Side-chain changes in a minibinder against sporulation protein YabP

The target is sporulation protein YabP from Bacillota.

Target sequence: MSVSGRSNLMQSNSSKHTINLIERKTLCVTAVDEVVSFDDTTVTLSVSDRFLNISGSELSVTKLSLQEGEIVITGDIDAVVYFEQAKRKSVLGRLKK

Starting binder sequence: MAENETPAERAARRARKRRRLERMQEQLARELREGRETMSDEELLELWQVFQREWRRVAAEDD

Predicted complex (target, then binder):
């Protein structure tokens, strides 16, 4: 019954957010809306209504598919942390006082 | 002794450089988002890597 290719079912769709960290050296992130900031110790991505902060050393990007929302970051990865995005308050409604 | 920069002047110059670097990152993010419809994935990756190298070079320069 070896129909081969059961691994094909592990391929994620770009509509779901996932992270896959391999050996603390490679991080694959899906459903990324945009890159907010980066340097060689920190990368911050926007995922839906959250920031995803990736911290480490010698970080760089080896794959970028923004149409599918996929990014692969390599380097020495120490931490992966989600933060809420700050929302800017509208002040236009204040004229009432 | 014409170029005797105070600590406050040095801090202000470094703050302006940091804001410049932040603007470069924001510009890249905008270009990646807009180029998503007009550029291939390879072109977008190359764009990011070129900007990342330049960002790193500017950030490492002391003046």
């Amino acid at each position: 019954m070896s129909v081969s290719g059961r691994s094909n079912l592990m391929q994620s769709n770009s509509s779901k957010h996932t992270i896959n960290l391999i050996e603390r050296k490679t991080l694959c992130v899906t459903a990324v809306d945009e890159v907010v900031s980066f340097d060689d110790t920190t990368v911050t991505l926007s995922v839906s209504d959250r920031f995803l902060n990736i911290s480490g050393s010698e970080l760089s990007v080896t794959k970028l598919s923004l149409q599918e929302g996929e990014i692969v970051i390599t380097g020495d990865i120490d931490a992966v942390v989600y933060f809420e995005q700050a929302k800017r308050k509208s002040v236009l409604g204040r004229l009432k006082k | 002794m014409a170029e005797n920069e105070t600590p406050a002047e040095r801090a202000a110059r470094r703050a302006r450089k940091r804001r410049r670097l932040e603007r470069m990152q924001e510009q890249l993010a905008r270009e990646l988002r807009e180029g998503r419809e007009t550029m291939s994935d390879e072109e977008l990756l190359e764009l990011w890597q070129v900007f990342q190298r330049e960002w790193r070079r500017v950030a490492a320069e002391d003046d």

All structures and outcomes described here are computed predictions, and none has been measured in a laboratory.

1. The first variant has leucine in place of Gln52, in the binder's second helix. The starting design cannot be placed reliably on the target, so the glutamine has no assignable contacts. Predicted affinity is essentially unchanged, and the starting design remains the parent sequence, the one on which further changes are made. The leucine alone does not establish a definite binding position.

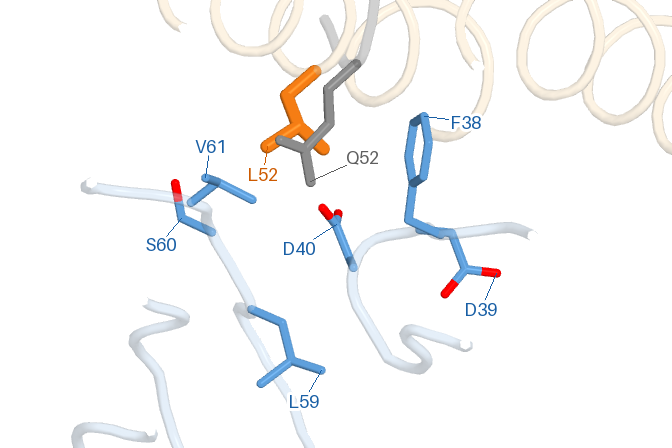
Leucine (orange) in place of binder Gln52 (gray), with target residues in blue, including Phe38, Asp40 and Ser60. These views use one predicted model apiece and draw its polar contacts as dashes; the discussion ignores those that don't recur across predictions.

2. This variant has isoleucine in place of Ala29 in the first helix, with valine in place of Trp48 and tyrosine in place of Trp55 in the second. Again, the old residues have no defined partners. The variant is predicted to bind better and becomes the parent sequence. An interface now emerges: Ile29 rests against target Val35 and Ser37, Val48 against target Phe38 and Val61, and Tyr55 against target Asp39. Removing two bulky tryptophans may let the helices approach the target's strands while isoleucine adds nonpolar surface, but the contributions cannot be separated.

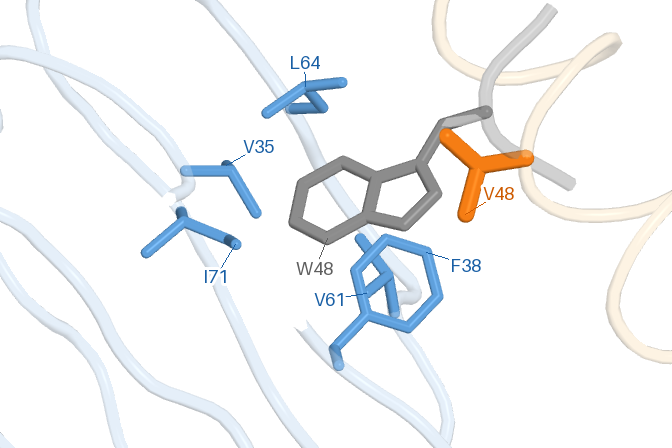
Valine in place of Trp48, with target Val35, Phe38, Val61, Leu64 and Ile71.

3. Leucine in place of Gln52 is tried again, now that the glutamine lies against target Phe38 and Ser60. This time predicted affinity is higher, and the change is kept. Leu52 retains both partners and adds target Asp40, while binder Arg56 trades a hydrogen bond to target Ser60 for contact with that same aspartate. Leucine probably suits the aromatic ring better than a polar amide does, an advantage that seems to count only once the binder is seated.

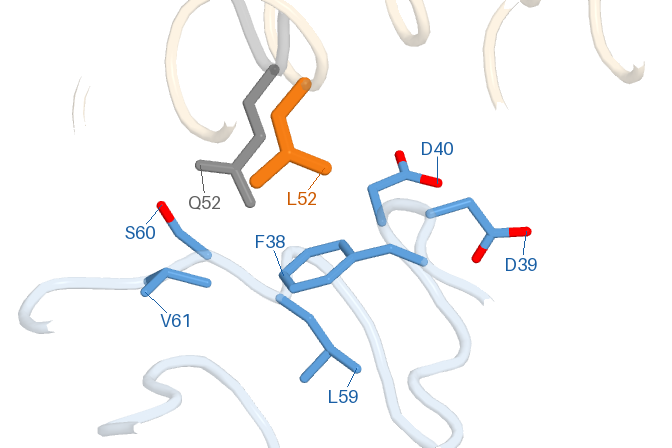
Leucine in place of Gln52, near target Phe38, Asp40 and Ser60.

4. Arginine in place of Leu28 and tyrosine in place of Arg36, both in the first helix, accompany proline in place of Leu45 in the second. Leu28 touches target Phe38, Arg36 hydrogen-bonds to the backbone of target Asp33 and touches target Leu66, and Leu45 lies along target Val61 through Leu64. The combination is predicted to be severely damaging and is dropped. No dependable binding position remains. A charge in a nonpolar contact, a lost hydrogen bond or a helix distorted by proline could each be responsible.

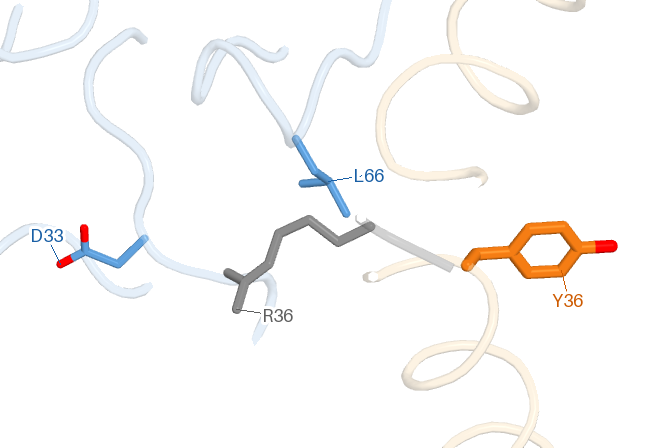
Tyrosine in place of Arg36, overlaid on the parent's pose, with target Asp33 and Leu66.

5. The next change is methionine in place of Tyr55, which rests on target Asp39. Predicted affinity is lower, so tyrosine stays. Met55 only grazes target Phe38, which also loses its backbone hydrogen bond with binder Gln25 and its contact with binder Phe51. The rigid tyrosine ring may brace neighboring interactions in a way that flexible methionine cannot.

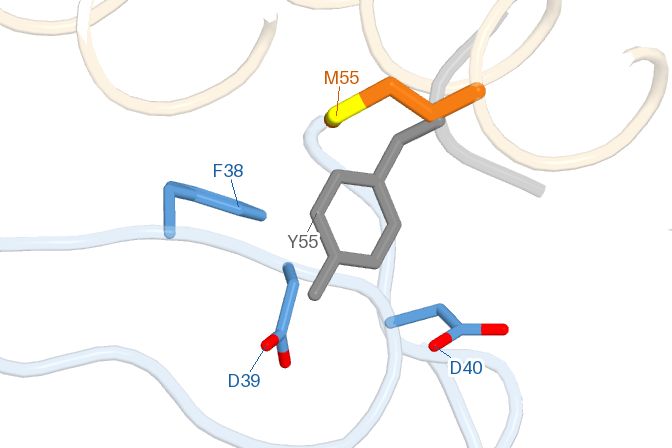
Methionine in place of Tyr55, with target Phe38, Asp39 and Asp40.

6. This variant has asparagine in place of Gln25 in the first helix, plus arginine in place of Asp41 and methionine in place of Gln49 in the second. The old residues all hydrogen-bond to the target, at the Phe38 backbone, Ser65 and the Val61 backbone respectively. It is predicted to bind far worse, and the parent sequence stands. The binder has no settled placement, plausibly because asparagine has less reach, arginine reverses a charge and methionine cannot donate a side-chain hydrogen bond.

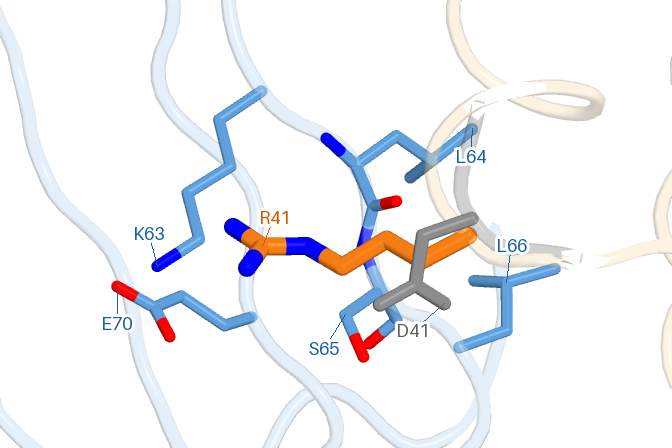
Arginine in place of Asp41, overlaid on the parent's pose, near target Lys63, Ser65 and Leu66.

7. Lysine is put in place of Glu37, a residue in the loop between the helices that only brushes target Gln67. The change is predicted to be very harmful and is discarded. Lys37 finds no lasting partner. Binder Ile29 shifts from target Val35 and Val36 to target Phe38, Arg36 leaves target Leu66, and Asp41 gains a hydrogen bond to the backbone of target Gln67. The charge reversal appears to alter how the binder sits, though the glutamate's faint contact does not explain so large an effect.

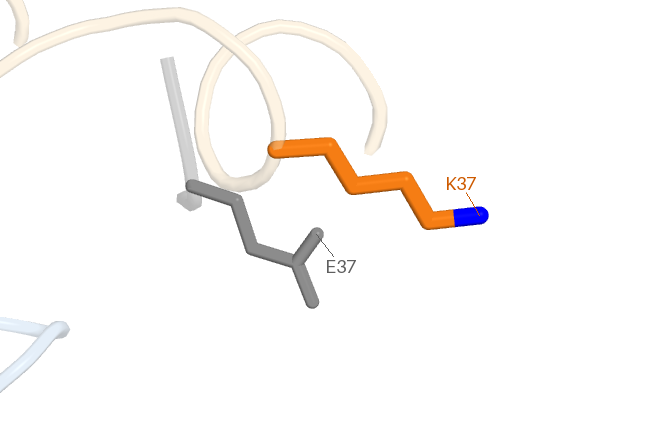
Lysine in place of Glu37, with no target residue near enough to be drawn.

8. Alanine in place of Leu52 shortens the side chain that meets target Phe38, Asp40 and Ser60. Predicted affinity is much lower, and leucine is retained. With only a methyl group here, the binder no longer docks in a definite way. Since nothing else is changed, the result suggests that the nonpolar bulk of Leu52 is an anchor of the interface.

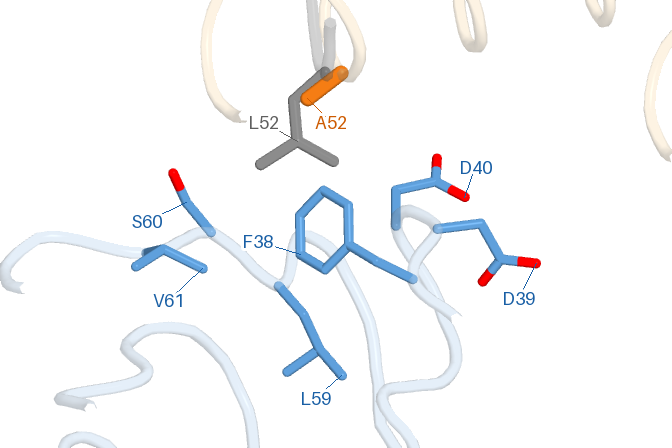
Alanine in place of Leu52, near target Phe38, Asp40 and Ser60.

9. Histidine is introduced in place of Gln49, which hydrogen-bonds to the backbone of target Val61. The change is predicted to be advantageous and joins the parent sequence. His49 makes the same bond, so the contacts alone do not explain the gain. One possibility is that the less flexible histidine holds its donor nitrogen more steadily toward the strand.

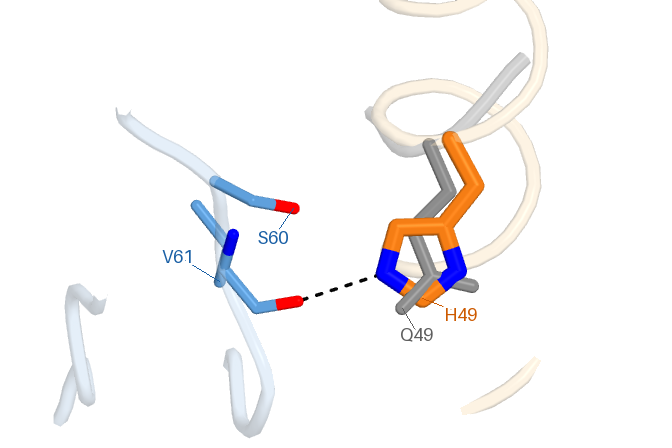
Histidine in place of Gln49, with target Ser60 and Val61.

10. Valine in place of Arg36 comes with proline in place of Asp41 and tryptophan in place of Phe51. Arg36 now hydrogen-bonds to the target backbone at Asp33 and Leu66, Asp41 bonds to target Ser65, and Phe51, in the second helix, lies against target Phe38 and Asp39. This variant is predicted to bind much worse and is set aside. No reliable interface forms. Neither valine nor proline can replace the side-chain hydrogen bonds, and tryptophan may crowd its site.

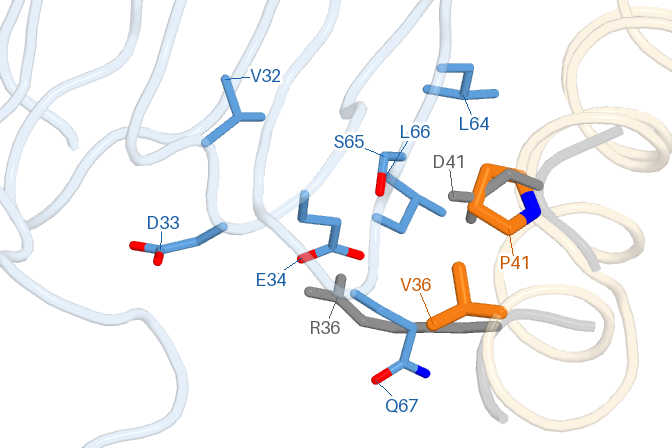
Valine in place of Arg36 and proline in place of Asp41, overlaid on the parent's pose, near target Asp33, Ser65 and Leu66.

11. Phenylalanine goes in place of each of Leu32, Arg36 and Leu45. Leu32, in the first helix, touches target Val35, Arg36 links target Asp33 and Leu66, and Leu45 covers target Val61 through Lys63. Together the changes are predicted to be highly damaging, and none is kept. The binder's position becomes uncertain. Although phenylalanine is hydrophobic, its ring may fit poorly where leucine sits, and it lacks arginine's hydrogen-bond donors.

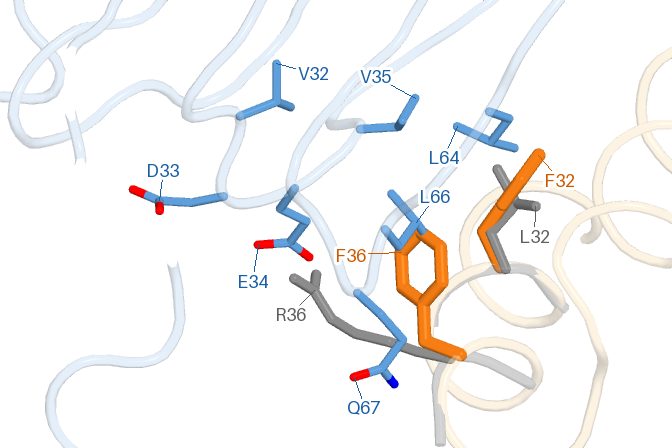
Phenylalanine in place of Arg36 and Leu32, overlaid on the parent's pose, near target Asp33, Val35 and Leu66.

12. This variant carries isoleucine in place of Arg33, tyrosine in place of Leu52 and glycine in place of Arg56. Arg33, in the first helix, forms a salt bridge with target Glu34, and Arg56, in the second, forms one with target Asp40. Leu52 contacts target Phe38, Asp40 and Ser60. Predicted affinity is far lower, leaving the parent sequence in place. The variant has no clear docking position. Losing two salt bridges is a likely cause, but tyrosine may also be too large, and glycine may loosen the helix.

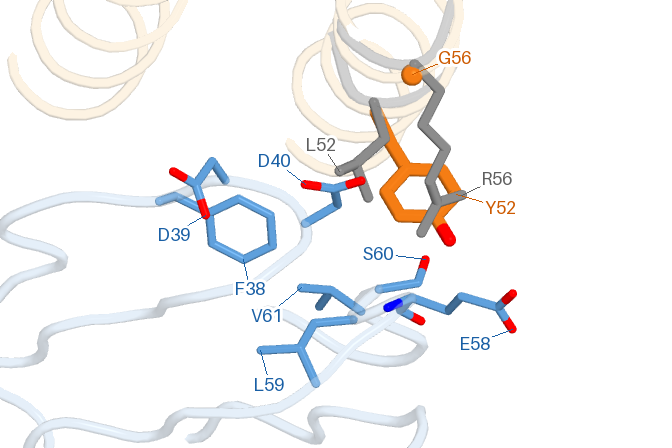
Tyrosine in place of Leu52 and glycine in place of Arg56, overlaid on the parent's pose, near target Phe38, Asp40 and Leu59.

13. Tyrosine in place of Arg36 is combined with arginine in place of Glu37 and phenylalanine in place of Arg56. Arg36 bonds to target Asp33 and Leu66, Glu37 skims target Gln67, and Arg56 engages target Asp40 and the backbone of target Leu59. The set is predicted to be strongly harmful and is not carried forward. New contacts cannot be assigned. Aromatic rings probably substitute poorly for the arginines' polar interactions, and position 37 again turns positive, as in variant 7.

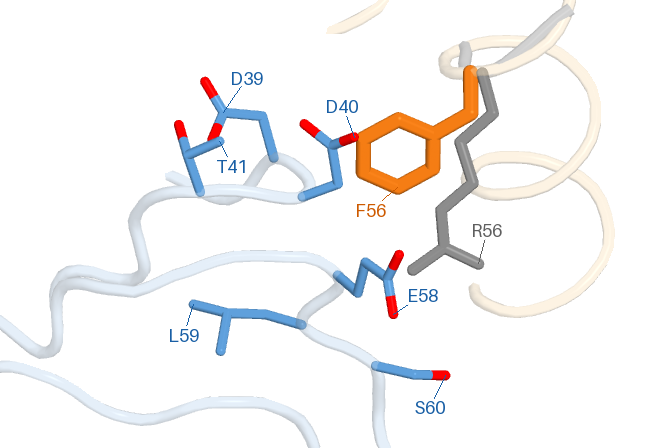
Phenylalanine in place of Arg56, overlaid on the parent's pose, near target Asp40, Glu58 and Leu59.

14. Here the binder has threonine in place of Glu37, glutamate in place of Leu44 and asparagine in place of Leu45. Glu37 lightly touches target Gln67, while in the second helix Leu44 meets target Leu66 and Leu45 meets target Val61 through Lys63. The variant is predicted to bind far worse and is dropped. It adopts no well-defined position, probably because polar side chains are costly to bury where the two leucines make nonpolar contact. The lost loop charge may contribute too.

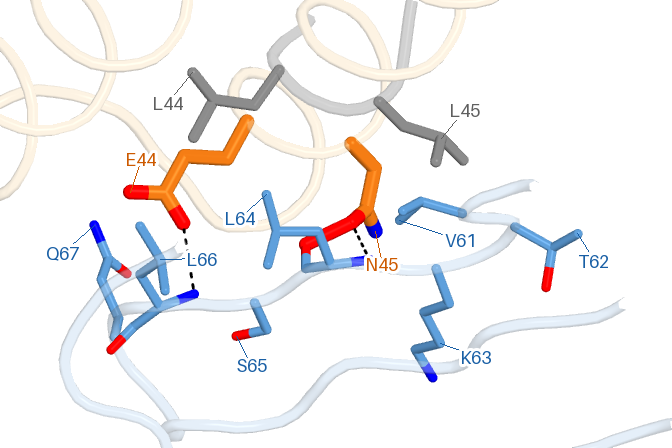
Asparagine in place of Leu45 and glutamate in place of Leu44, with target Val61 through Gln67.

15. Lysine in place of Leu52 brings a positive charge to the site bounded by target Phe38, Asp40 and Ser60. Predicted affinity is sharply lower, so leucine remains. Despite the nearby aspartate, no convincing complex forms. Together with the glutamine and alanine results, this suggests that the site needs both bulk and nonpolar character.

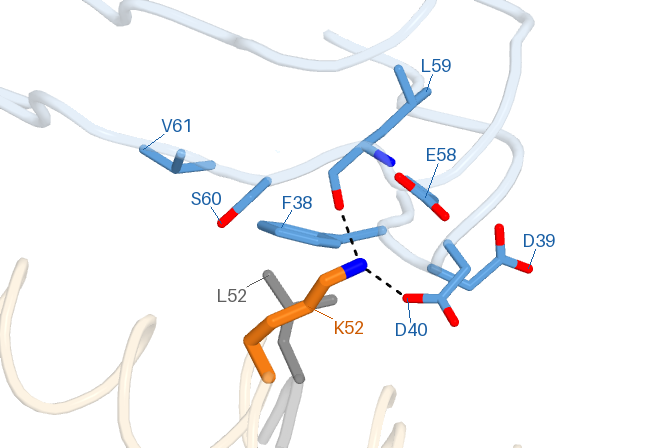
Lysine in place of Leu52, near target Phe38, Asp40 and Ser60.

16. This variant has arginine in place of Gln25, aspartate in place of Glu37 and glutamine in place of Asp63. Gln25 hydrogen-bonds to target Asp39 and the backbone of target Phe38, Glu37 just reaches target Gln67, and the binder's terminal Asp63 has no regular partner. The changes are predicted to be helpful, and all three enter the parent sequence. Arg25 forms a salt bridge with target Asp39, Asp37 hydrogen-bonds to target Gln67, and Gln63 stays unengaged. The new charge pair and the shorter acidic loop residue are the likelier contributors, although neither is tested alone.

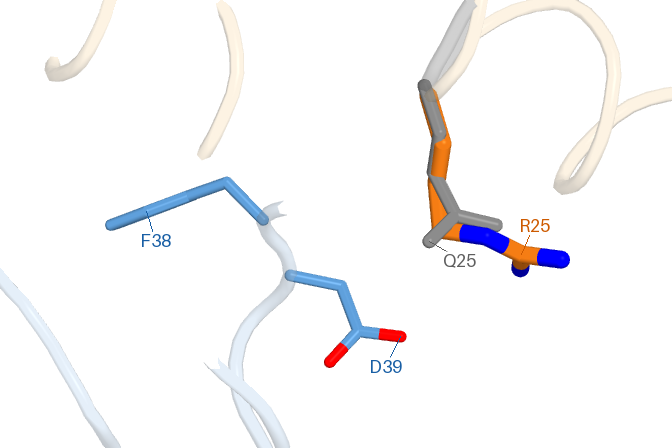
Arginine in place of Gln25, with target Phe38 and Asp39.

17. Arginine in place of Glu26 reverses the charge of a first-helix residue that has no persistent contact with the target. The change is predicted to be tolerated but brings no clear gain, and the parent sequence is retained. Arg26 is likewise unengaged, which probably explains the indifference, even though Phe51 loses contact with target Asp39 and Arg56 loses a hydrogen bond to the backbone of target Glu58.

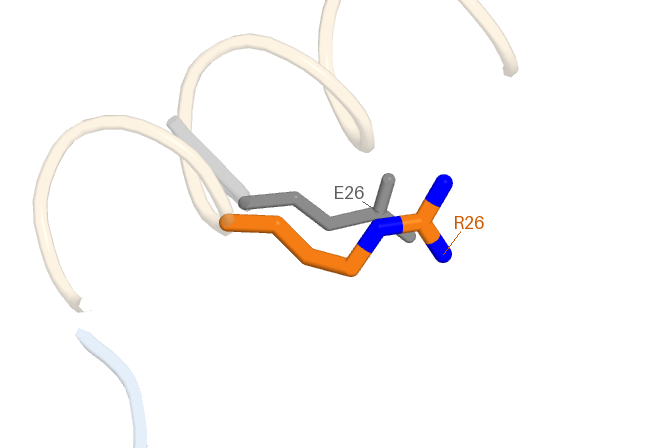
Arginine in place of Glu26, with no target residue near enough to be drawn.

The best design overall is variant 16, which is predicted to bind far better than the starting design, through a confidently modelled interface. It carries forward Arg25, Ile29, Asp37, Val48, His49, Leu52, Tyr55 and Gln63.

Final binder sequence: MAENETPAERAARRARKRRRLERMREQLIRELREGRDTMSDEELLELVHVFLREYRRVAAEDQ

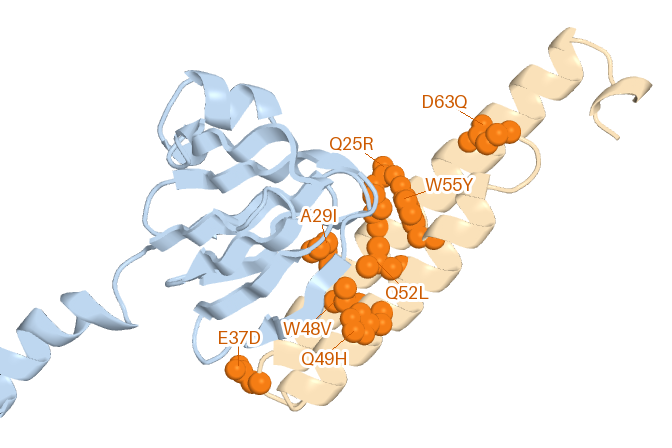
The final complex, with the target pale blue, the binder pale orange and side chains that differ from the start as orange spheres.

The predictions favor two helices that present a closely fitted nonpolar face to the strands of YabP. Binder Leu28, Val48, Phe51 and Leu52 gather around target Phe38, Ile29 and Leu32 cover target Val35, Leu45 follows target Val61 through Lys63, and Leu44 meets target Leu66. Single changes give the firmest evidence: leucine is favored over glutamine, alanine or lysine at binder position 52, tyrosine over methionine at 55, and histidine over glutamine at 49, where it bonds to the backbone of target Val61.

Around this face, the predictions favor arginines at binder positions 25, 33 and 56, opposite target Asp39, Glu34 and Asp40, and another at 36 to bond to the target backbone. Acidic residues at 37 and 41 suit target Gln67 and Ser65. Most of these preferences rest on combined changes and are less certain. The predictions disfavor lysine at 37 and, again in combinations, proline or glycine in the second helix, polar replacements for the interface leucines, and added aromatic bulk where aliphatic side chains or arginines already fit.